User: The target is an archaeal DUF5611 domain-containing protein: MREYRIKKGHNQDISALIENHFGTKGDIFKGINFEVEGIGKVDMKQEKNFLIVDIEPPKKVYSDPNLIKKWNEFLFEATGMTSKERKKEFGKIKK

The starting antibody Fv, with heavy (HC) and light (LC) chains each numbered sequentially, is: VH: QVQLVQSGAEVKKPGASVKVSCKAFGYTFEAFYIHWVRQAPGQGLEWVGWINPYSGTTNYAQKFQGRVTMTRDTSISTAYMELSRLRSDDTAVYYCARFEWFLYFLDIWGQGTMVTVSS VL: DIQMTQSPSSVSASVGDRVTIACRASESVRDYLNWYQQRPGKAPQLLIYAASTLHSGVPSRFSGSGSGTDFTLTINSLQPEDFATYYCQQAYLYPWTFGGGTKLEIK

The two are predicted to dock like this:
């Protein structure tokens, strides 16, 4: 599970973004579950200024290089944080 | 400093169980899966399975299904692997390792735990 | 399960030599092939992932190539610290499987 910080002042409708990018409807504040071929089973929820994501990898890897790019584009649109900024956050020790 | 620190060596008799611990330091424990890999003396590496430390969800190699249990305690950033009904061919060094999503590699390994099963 | 076959099982070489290690998968693993180095008494360490991408901090004398079923690890200008056992590992299909290892010894 990863907590992606939503940049201060970044006000996106993440439920709409998920529907546009992945075709799944739902309320991100209640949690949305969906499967993306080549990424796996995704559980996603927004709590305040964090987008909480957990992924179960598929049994067989079925990668499309464009899927990883689209995933990173979605996370940037949702959070306002680049891949570099997000990677830096996971090196931090939780209080 | 990012590291995984494992519990000490164990000597067991056939039919017993062993539980190995793997404590994470310097990173968000719940953000990365933990894999377990073993190595019999003088032999190669064998994948045992993984645990999602957030959900507790596991995936075991079929060879170990029914004998292995992987758990975790997120409050102390520690993963566990328990192997039951031990036999002499379970003698190995057991490693825990950190898994990176989408890149599918094991980048940080514990120091290993020798488990010796002898009558 | 995907069987991984390494060759040779051992090789003797001198400091400064170039060494090539082969890895073959029983079916295509595309580019989901990793290489690990294991020094005596130590845990494995990641060298290369995605067949040819060097992991952070790995010296450029290491290189990987191949795709599908046939893969190669090359070590240019061997250093004393490179004498170890090398494992390929497919990450394409669970269960993950490793090659039998190639022990690189000083001549």
């Amino acid at each position: 599970m990863r907590e992606y910080r939503i940049k201060k002042g970044h006000n996106q409708d993440i439920s709409a973004l998920i529907e546009n990018h992945f075709g799944t409807k739902g309320d991100i504040f209640k949690g949305i579950n969906f499967e993306v071929e080549g990424i796996g089973k995704v559980d996603m929820k927004q709590e305040k200024n964090f987008l909480i994501v957990d992924i179960e990898p598929p049994k067989k890897v079925y990668s499309d290089p464009n899927l990883i790019k689209k995933w990173n584009e979605f996370l940037f649109e949702a959070t306002g944080m680049t891949s570099k900024e997000r990677k830096k956050e996971f090196g931090k020790i939780k209080k | 400093q990012v590291q995984l620190v494992q519990s000490g060596a164990e000597v067991k008799k056939p039919g017993a169980s062993v539980k190995v611990s793997c404590k994470a330091f310097g990173y968000t424990f719940e953000a990365f899966y933990i894999h377990w890999v073993r190595q019999a003396p003088g032999q190669g590496l064998e994948w045992v399975g993984w645990i999602n430390p957030y959900s507790g969800t596991t995936n075991y190699a079929q060879k170990f299904q029914g004998r292995v249990t992987m758990t975790r305690d997120t409050s102390i950033s520690t993963a566990y692997m328990e192997l039951s009904r031990l036999r002499s061919d379970d003698t190995a060094v057991y490693y825990c390792a950190r898994f990176e999503w989408f890149l599918y590699f094991l980048d940080i390994w514990g120091q290993g735990t020798m488990v010796t099963v002898s009558s | 399960d995907i069987q991984m076959t390494q060759s040779p099982s051992s090789v003797s070489a001198s400091v400064g030599d170039r060494v090539t290690i082969a890895c073959r998968a029983s079916e295509s693993v595309r580019d989901y092939l990793n290489w690990y180095q294991q020094r005596p008494g130590k845990a494995p360490q990641l060298l290369i992932y995605a067949a040819s991408t060097l992991h952070s901090g790995v010296p450029s004398r290491f290189s990987g190539s191949g795709s599908g079923t046939d893969f190669t690890l090359t070590i240019n200008s061997l250093q004393p610290e490179d004498f170890a056992t090398y494992y390929c590992q497919q990450a394409y299909l669970y269960p993950w499987t490793f090659g039998g290892g190639t022990k690189l010894e000083i001549k």

Model: All structures and outcomes here come from predictions, not measurements.

User: What happens with proline in place of HC Thr28 and histidine in place of LC Tyr92?

Model: The modelled interaction gets stronger, and the pair becomes the baseline. In CDR-H1, proline trades threonine's contacts with target Lys92 and Lys94 for packing against the helical Phe90, which HC Ala31 now reaches too. In CDR-L3, histidine replaces packing against target Val61 with a second hydrogen bond to its backbone. Either substitution could be responsible.

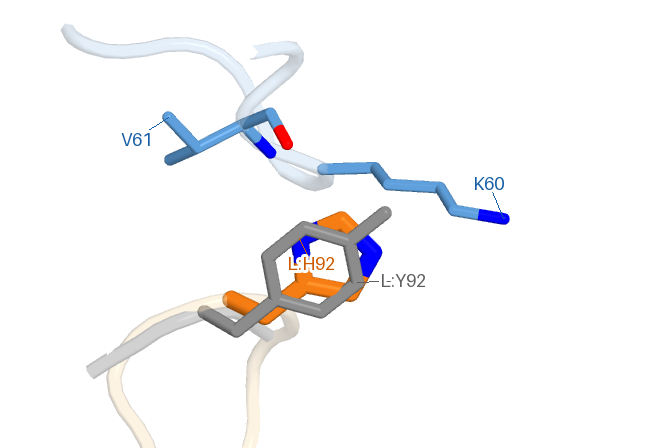
Histidine (orange) in place of LC Tyr92 (gray), with target Lys60 and Val61 (blue). The close-ups each come from a single predicted structure, whose polar contacts are dashed; the text counts only contacts that most of the models share.

User: And phenylalanine in place of HC Tyr33, with asparagine in place of HC Leu103?

Model: This variant is far less likely to bind, by the model, and cannot be placed reliably on the target. In the baseline, HC Tyr33 hydrogen-bonds to the backbone of target Ile55 and rests against Pro57, while HC Leu103 only grazes target Ile68. Removing the hydroxyl may be costly, as may making CDR-H3 more polar.

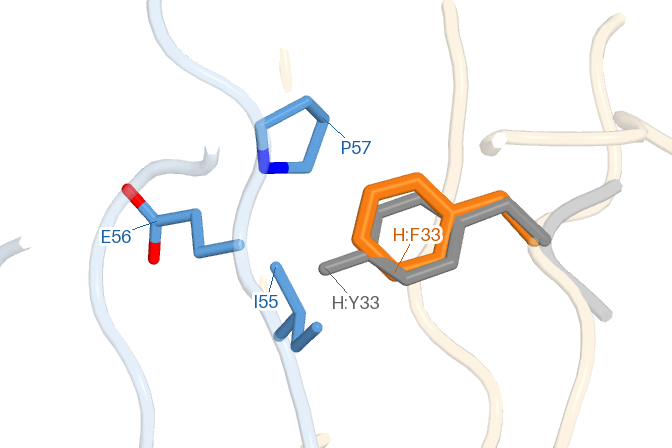
Phenylalanine in place of HC Tyr33, overlaid on the earlier pose beside target Ile55, Glu56 and Pro57.

User: What about glycine in place of HC Ser55 and lysine in place of LC Tyr94?

Model: The predicted effect is strongly negative, so neither is kept. Glycine loses only a faint contact with target Asp54. Lysine preserves tyrosine's backbone bond and packing with target Lys59 and adds a hydrogen bond to the Pro57 backbone. These contacts do not explain the drop, though a positive charge may sit poorly beside target Lys59 and Lys60.

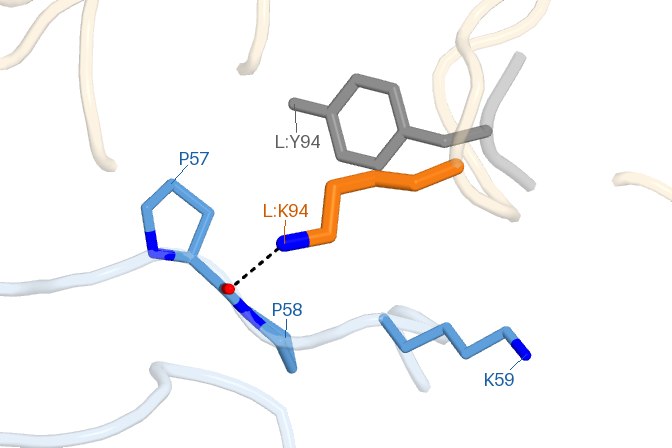
Lysine in place of LC Tyr94, with target Pro57, Pro58 and Lys59.

User: How does isoleucine in place of HC Trp101 fare?

Model: It is predicted to stabilize the complex and joins the baseline. In CDR-H3, tryptophan spreads across target Arg2, Val53, Asp54 and Ile55, whereas isoleucine keeps just Ile55. A compact hydrophobic side chain perhaps fits this strand with less strain than a bulky ring.

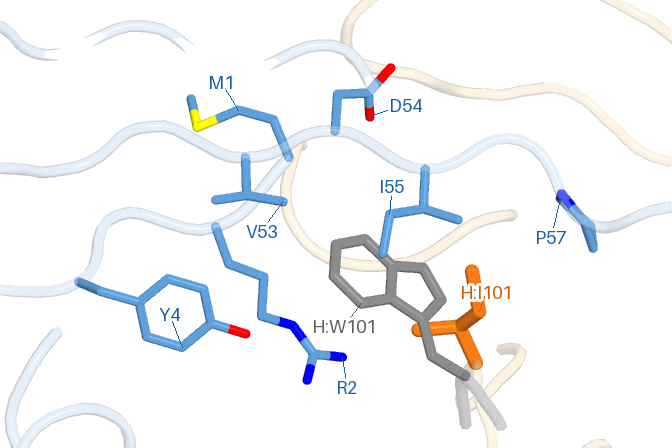
Isoleucine in place of HC Trp101, with target residues including Arg2, Val53, Asp54 and Ile55.

User: What follows from glycine in place of HC Pro28 and lysine in place of LC Arg30?

Model: The modelled interaction gets weaker, and the baseline stands. Glycine lacks proline's contact with target Phe90, and HC Ala31 and Phe32 lose theirs too, suggesting that the rigid proline holds CDR-H1 against that ring. Lysine also exchanges arginine's hydrogen bond to the target Ser63 backbone for packing against Tyr62.

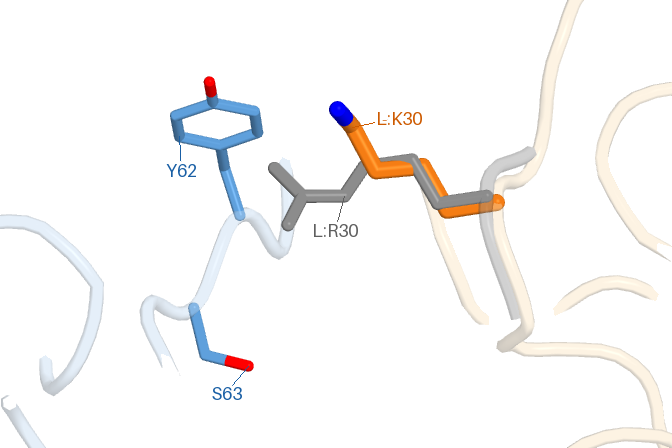
Lysine in place of LC Arg30, with target Tyr62 and Ser63.

User: And lysine in place of HC Thr57, with histidine in place of LC Arg30?

Model: The predicted effect is positive, and both carry forward. In CDR-H2, threonine hardly reaches target Glu56, but the longer lysine lies against it and forms a salt bridge, despite the like charge of target Lys41 nearby. Histidine merely brushes target Ser63, losing arginine's hydrogen bond. The salt bridge is a plausible source of the gain, though this trial does not isolate it.

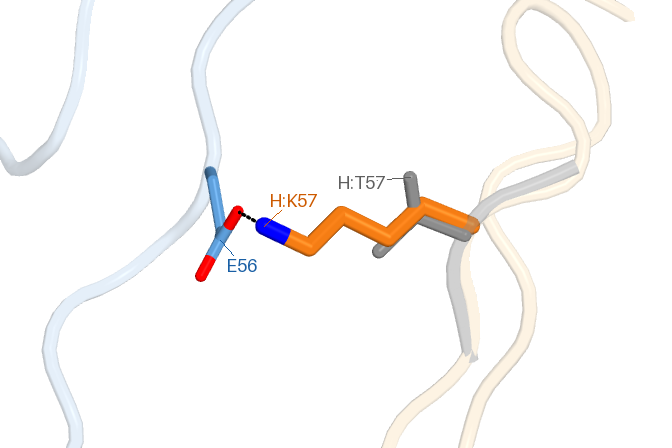
Lysine in place of HC Thr57, with target Glu56.

User: What about leucine in place of HC Glu30 and glycine in place of LC His30?

Model: By the model, this design is more likely to bind, and it becomes the baseline. Leucine keeps the backbone bond with target Met1 but gives up a salt bridge with Lys95, while HC Tyr27 gains a backbone bond with target Lys94. Glycine drops the marginal contact with target Ser63. CDR-H1 may settle better this way, or CDR-L1 may benefit from flexibility.

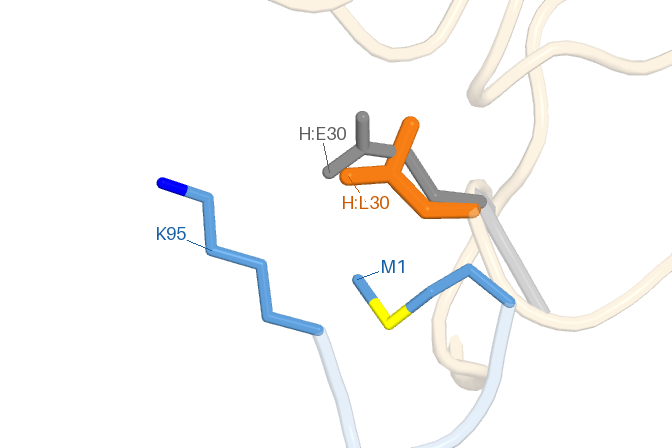
Leucine in place of HC Glu30, with target Met1 and Lys95.

User: How about lysine in place of HC Tyr27 and methionine in place of HC Phe102?

Model: Together they are predicted to destabilize the complex greatly and are set aside. Lysine meets target Phe90, but the backbone bond with Lys94 disappears. HC Phe102 spans the target's strand residues Ile39 and Ile55 and helical Ile68 and Trp71; methionine reaches only the helical pair. The broad ring probably fills this hydrophobic site better.

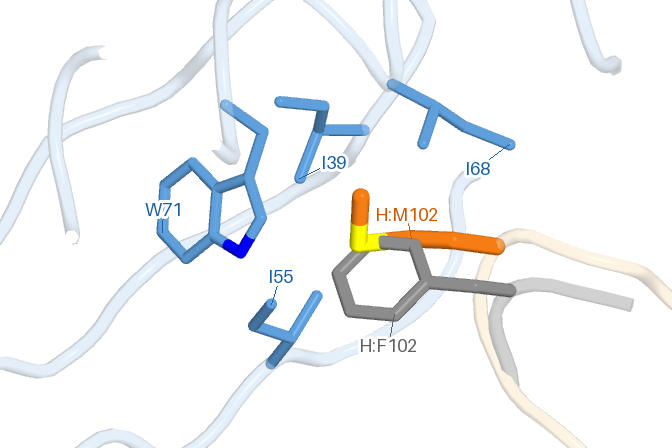
Methionine in place of HC Phe102, with target Ile39, Ile55, Ile68 and Trp71.

User: What do isoleucine in place of HC Tyr27 and tyrosine in place of HC Phe29 do?

Model: The modelled interaction gets much weaker, leaving the baseline unchanged. Neither new residue holds a contact, so the bond with target Lys94 and a light touch on Lys95 are gone, although HC Phe99 gains packing against target Pro57. Since the lost bond joins two backbones, these side chains may matter through the shape of CDR-H1.

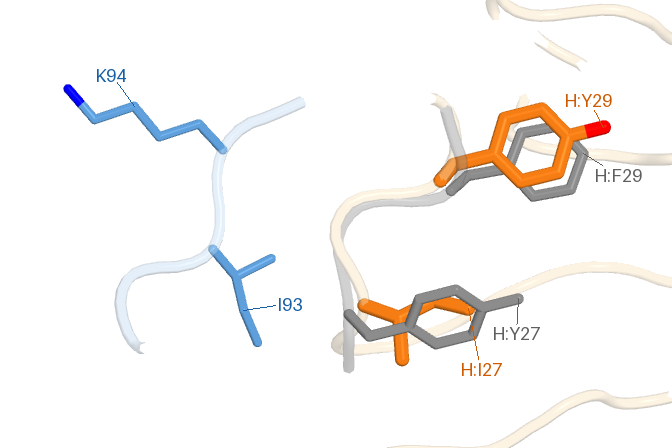
Isoleucine in place of HC Tyr27 and tyrosine in place of HC Phe29, with target Ile93 and Lys94.

User: And histidine in place of HC Tyr33, with tyrosine in place of LC His92?

Model: The predicted effect is negative, so both are dropped. HC His33 still lies against target Pro57 but makes no bond to Ile55, perhaps being too short, and HC Tyr104 loses its contact with that proline. LC Tyr92 regains packing against target Val61 at the expense of the extra hydrogen bond. Either missing bond could matter.

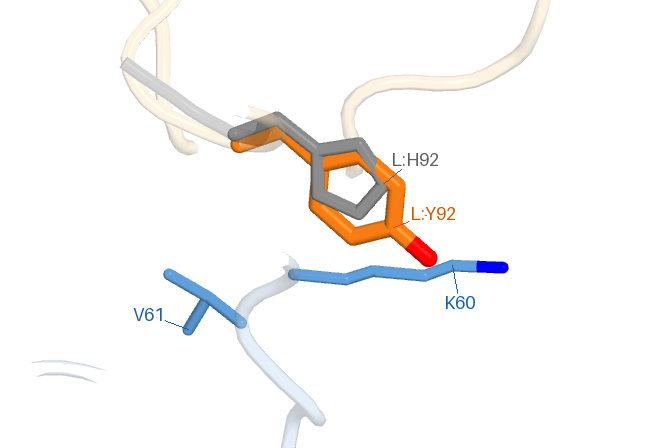
Tyrosine in place of LC His92, with target Lys60 and Val61.

User: What happens with lysine in place of HC Leu30 and aspartate in place of HC Ala31?

Model: This variant is less likely to bind, by the model, and is not kept. Lysine touches target Met1 without leucine's backbone bond, and aspartate loses alanine's packing against target Phe90. HC Pro28 shifts from that ring to target Gly91 and Lys92, and HC Tyr27 loses its bond with target Lys94. Charges beside this hydrophobic patch may displace the loop.

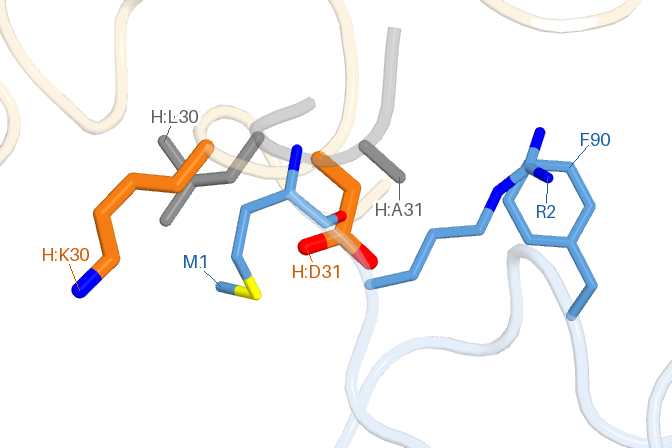
Lysine in place of HC Leu30 and aspartate in place of HC Ala31, with target Met1, Arg2 and Phe90.

User: What about tryptophan in place of HC Tyr33 and phenylalanine in place of HC Tyr54?

Model: The predicted effect is strongly negative, with no dependable bound structure, and the baseline holds. Tryptophan may be too bulky where tyrosine bonds to target Ile55. Phenylalanine removes the hydroxyl from a ring that lies against target Met1 and Asp54. Their shares of the loss cannot be separated.

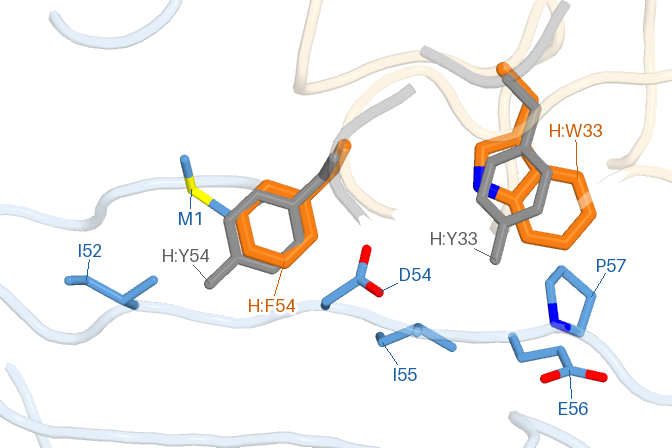
Tryptophan in place of HC Tyr33 and phenylalanine in place of HC Tyr54, near target Met1, Asp54, Ile55 and Pro57.

User: How do asparagine in place of HC Tyr54 and threonine in place of HC Ser55 fare?

Model: They are predicted to destabilize the complex and are left out. Asparagine still meets target Met1, but hydrogen-bonds to Asp54 instead of packing against it. Threonine, like serine, only skims that aspartate, and HC Tyr104 loses target Pro57. The new polar bond may not make up for the lost aromatic surface.

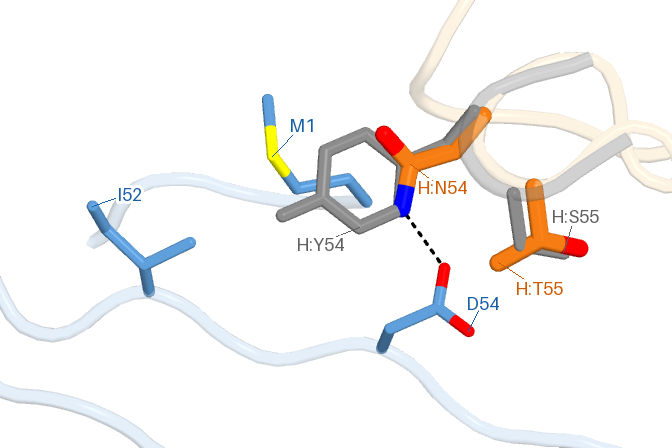
Asparagine in place of HC Tyr54 and threonine in place of HC Ser55, with target Met1, Ile52 and Asp54.

User: And serine in place of HC Tyr33, with valine in place of HC Tyr54?

Model: Binding is far less likely, by the model, and neither carries forward. No trustworthy arrangement of the complex emerges, so the new contacts are unknown. Serine is probably too short to reach the target Ile55 backbone, and valine offers less surface to target Met1 and Asp54.

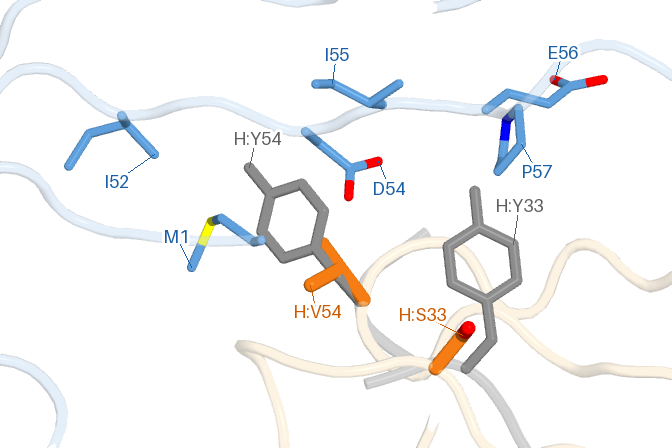
Serine in place of HC Tyr33 and valine in place of HC Tyr54, near target Met1, Asp54, Ile55 and Pro57.

User: What about phenylalanine in place of both HC Tyr33 and HC Trp50?

Model: The modelled interaction gets much weaker, so the baseline stays. HC Phe33 keeps target Pro57 but has no hydroxyl to bond with Ile55. HC Phe50 loses tryptophan's packing against target Glu56 and only grazes Pro57, and HC Lys57 also stops packing against that glutamate. This again suggests the hydroxyl matters, though no trial changes HC Tyr33 alone.

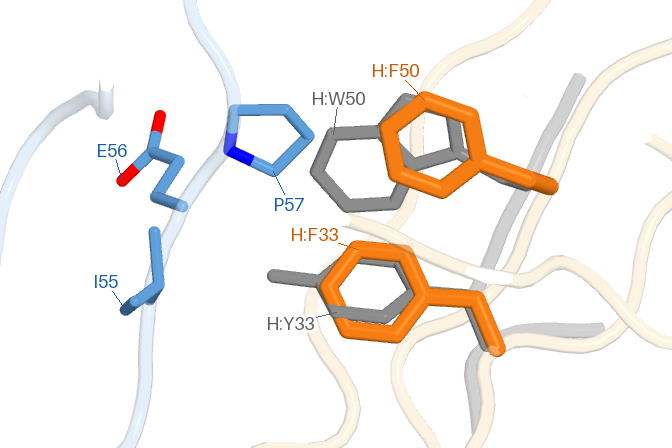
Phenylalanine in place of HC Tyr33 and HC Trp50, with target Ile55, Glu56 and Pro57.

User: Which design is best overall, and what does this target want from a binder?

Model: The design from the seventh trial ranks highest, with a confidently predicted interface and a much stronger modelled interaction than the start. It carries HC Pro28, Leu30, Lys57 and Ile101, with LC Gly30 and His92: VH: QVQLVQSGAEVKKPGASVKVSCKAFGYPFLAFYIHWVRQAPGQGLEWVGWINPYSGKTNYAQKFQGRVTMTRDTSISTAYMELSRLRSDDTAVYYCARFEIFLYFLDIWGQGTMVTVSS VL: DIQMTQSPSSVSASVGDRVTIACRASESVGDYLNWYQQRPGKAPQLLIYAASTLHSGVPSRFSGSGSGTDFTLTINSLQPEDFATYYCQQAHLYPWTFGGGTKLEIK

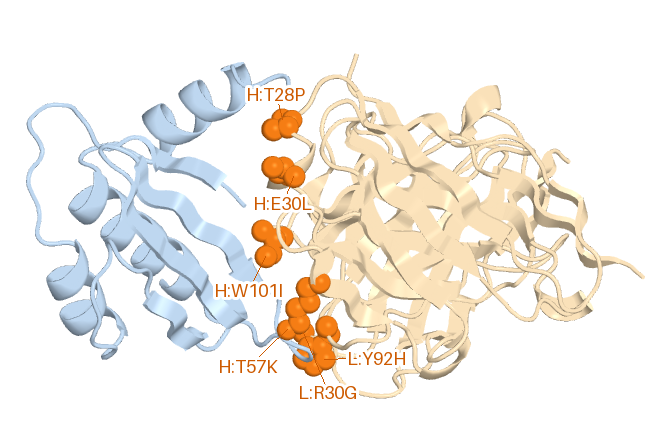
The final complex, with the target pale blue, the binder pale orange and side chains that differ from the start as orange spheres.

Along the target strand from Asp54 to Glu56, the predictions favor tyrosine at HC 33 to bond with the backbone, aromatic rings at HC 50 and 54, compact isoleucine at HC 101 and lysine at HC 57 for a salt bridge. They also favor HC Phe102 in the hydrophobic site between strands and helix, nonpolar HC Pro28, Ala31 and Phe32 around target Phe90, and LC His92 and Tyr94 bonding to the backbone of target Val61 and Lys59. HC Asn52 and Glu100 pair with target Asp54 and Arg2 but are never varied.

The predictions argue against replacing HC Tyr27 or Tyr33, shrinking the interface rings at HC 50, 54 and 102, and placing charge at HC 31 or LC 94. Only the isoleucine at HC 101 is tested alone, so the other preferences are inferred from paired substitutions and modelled contacts.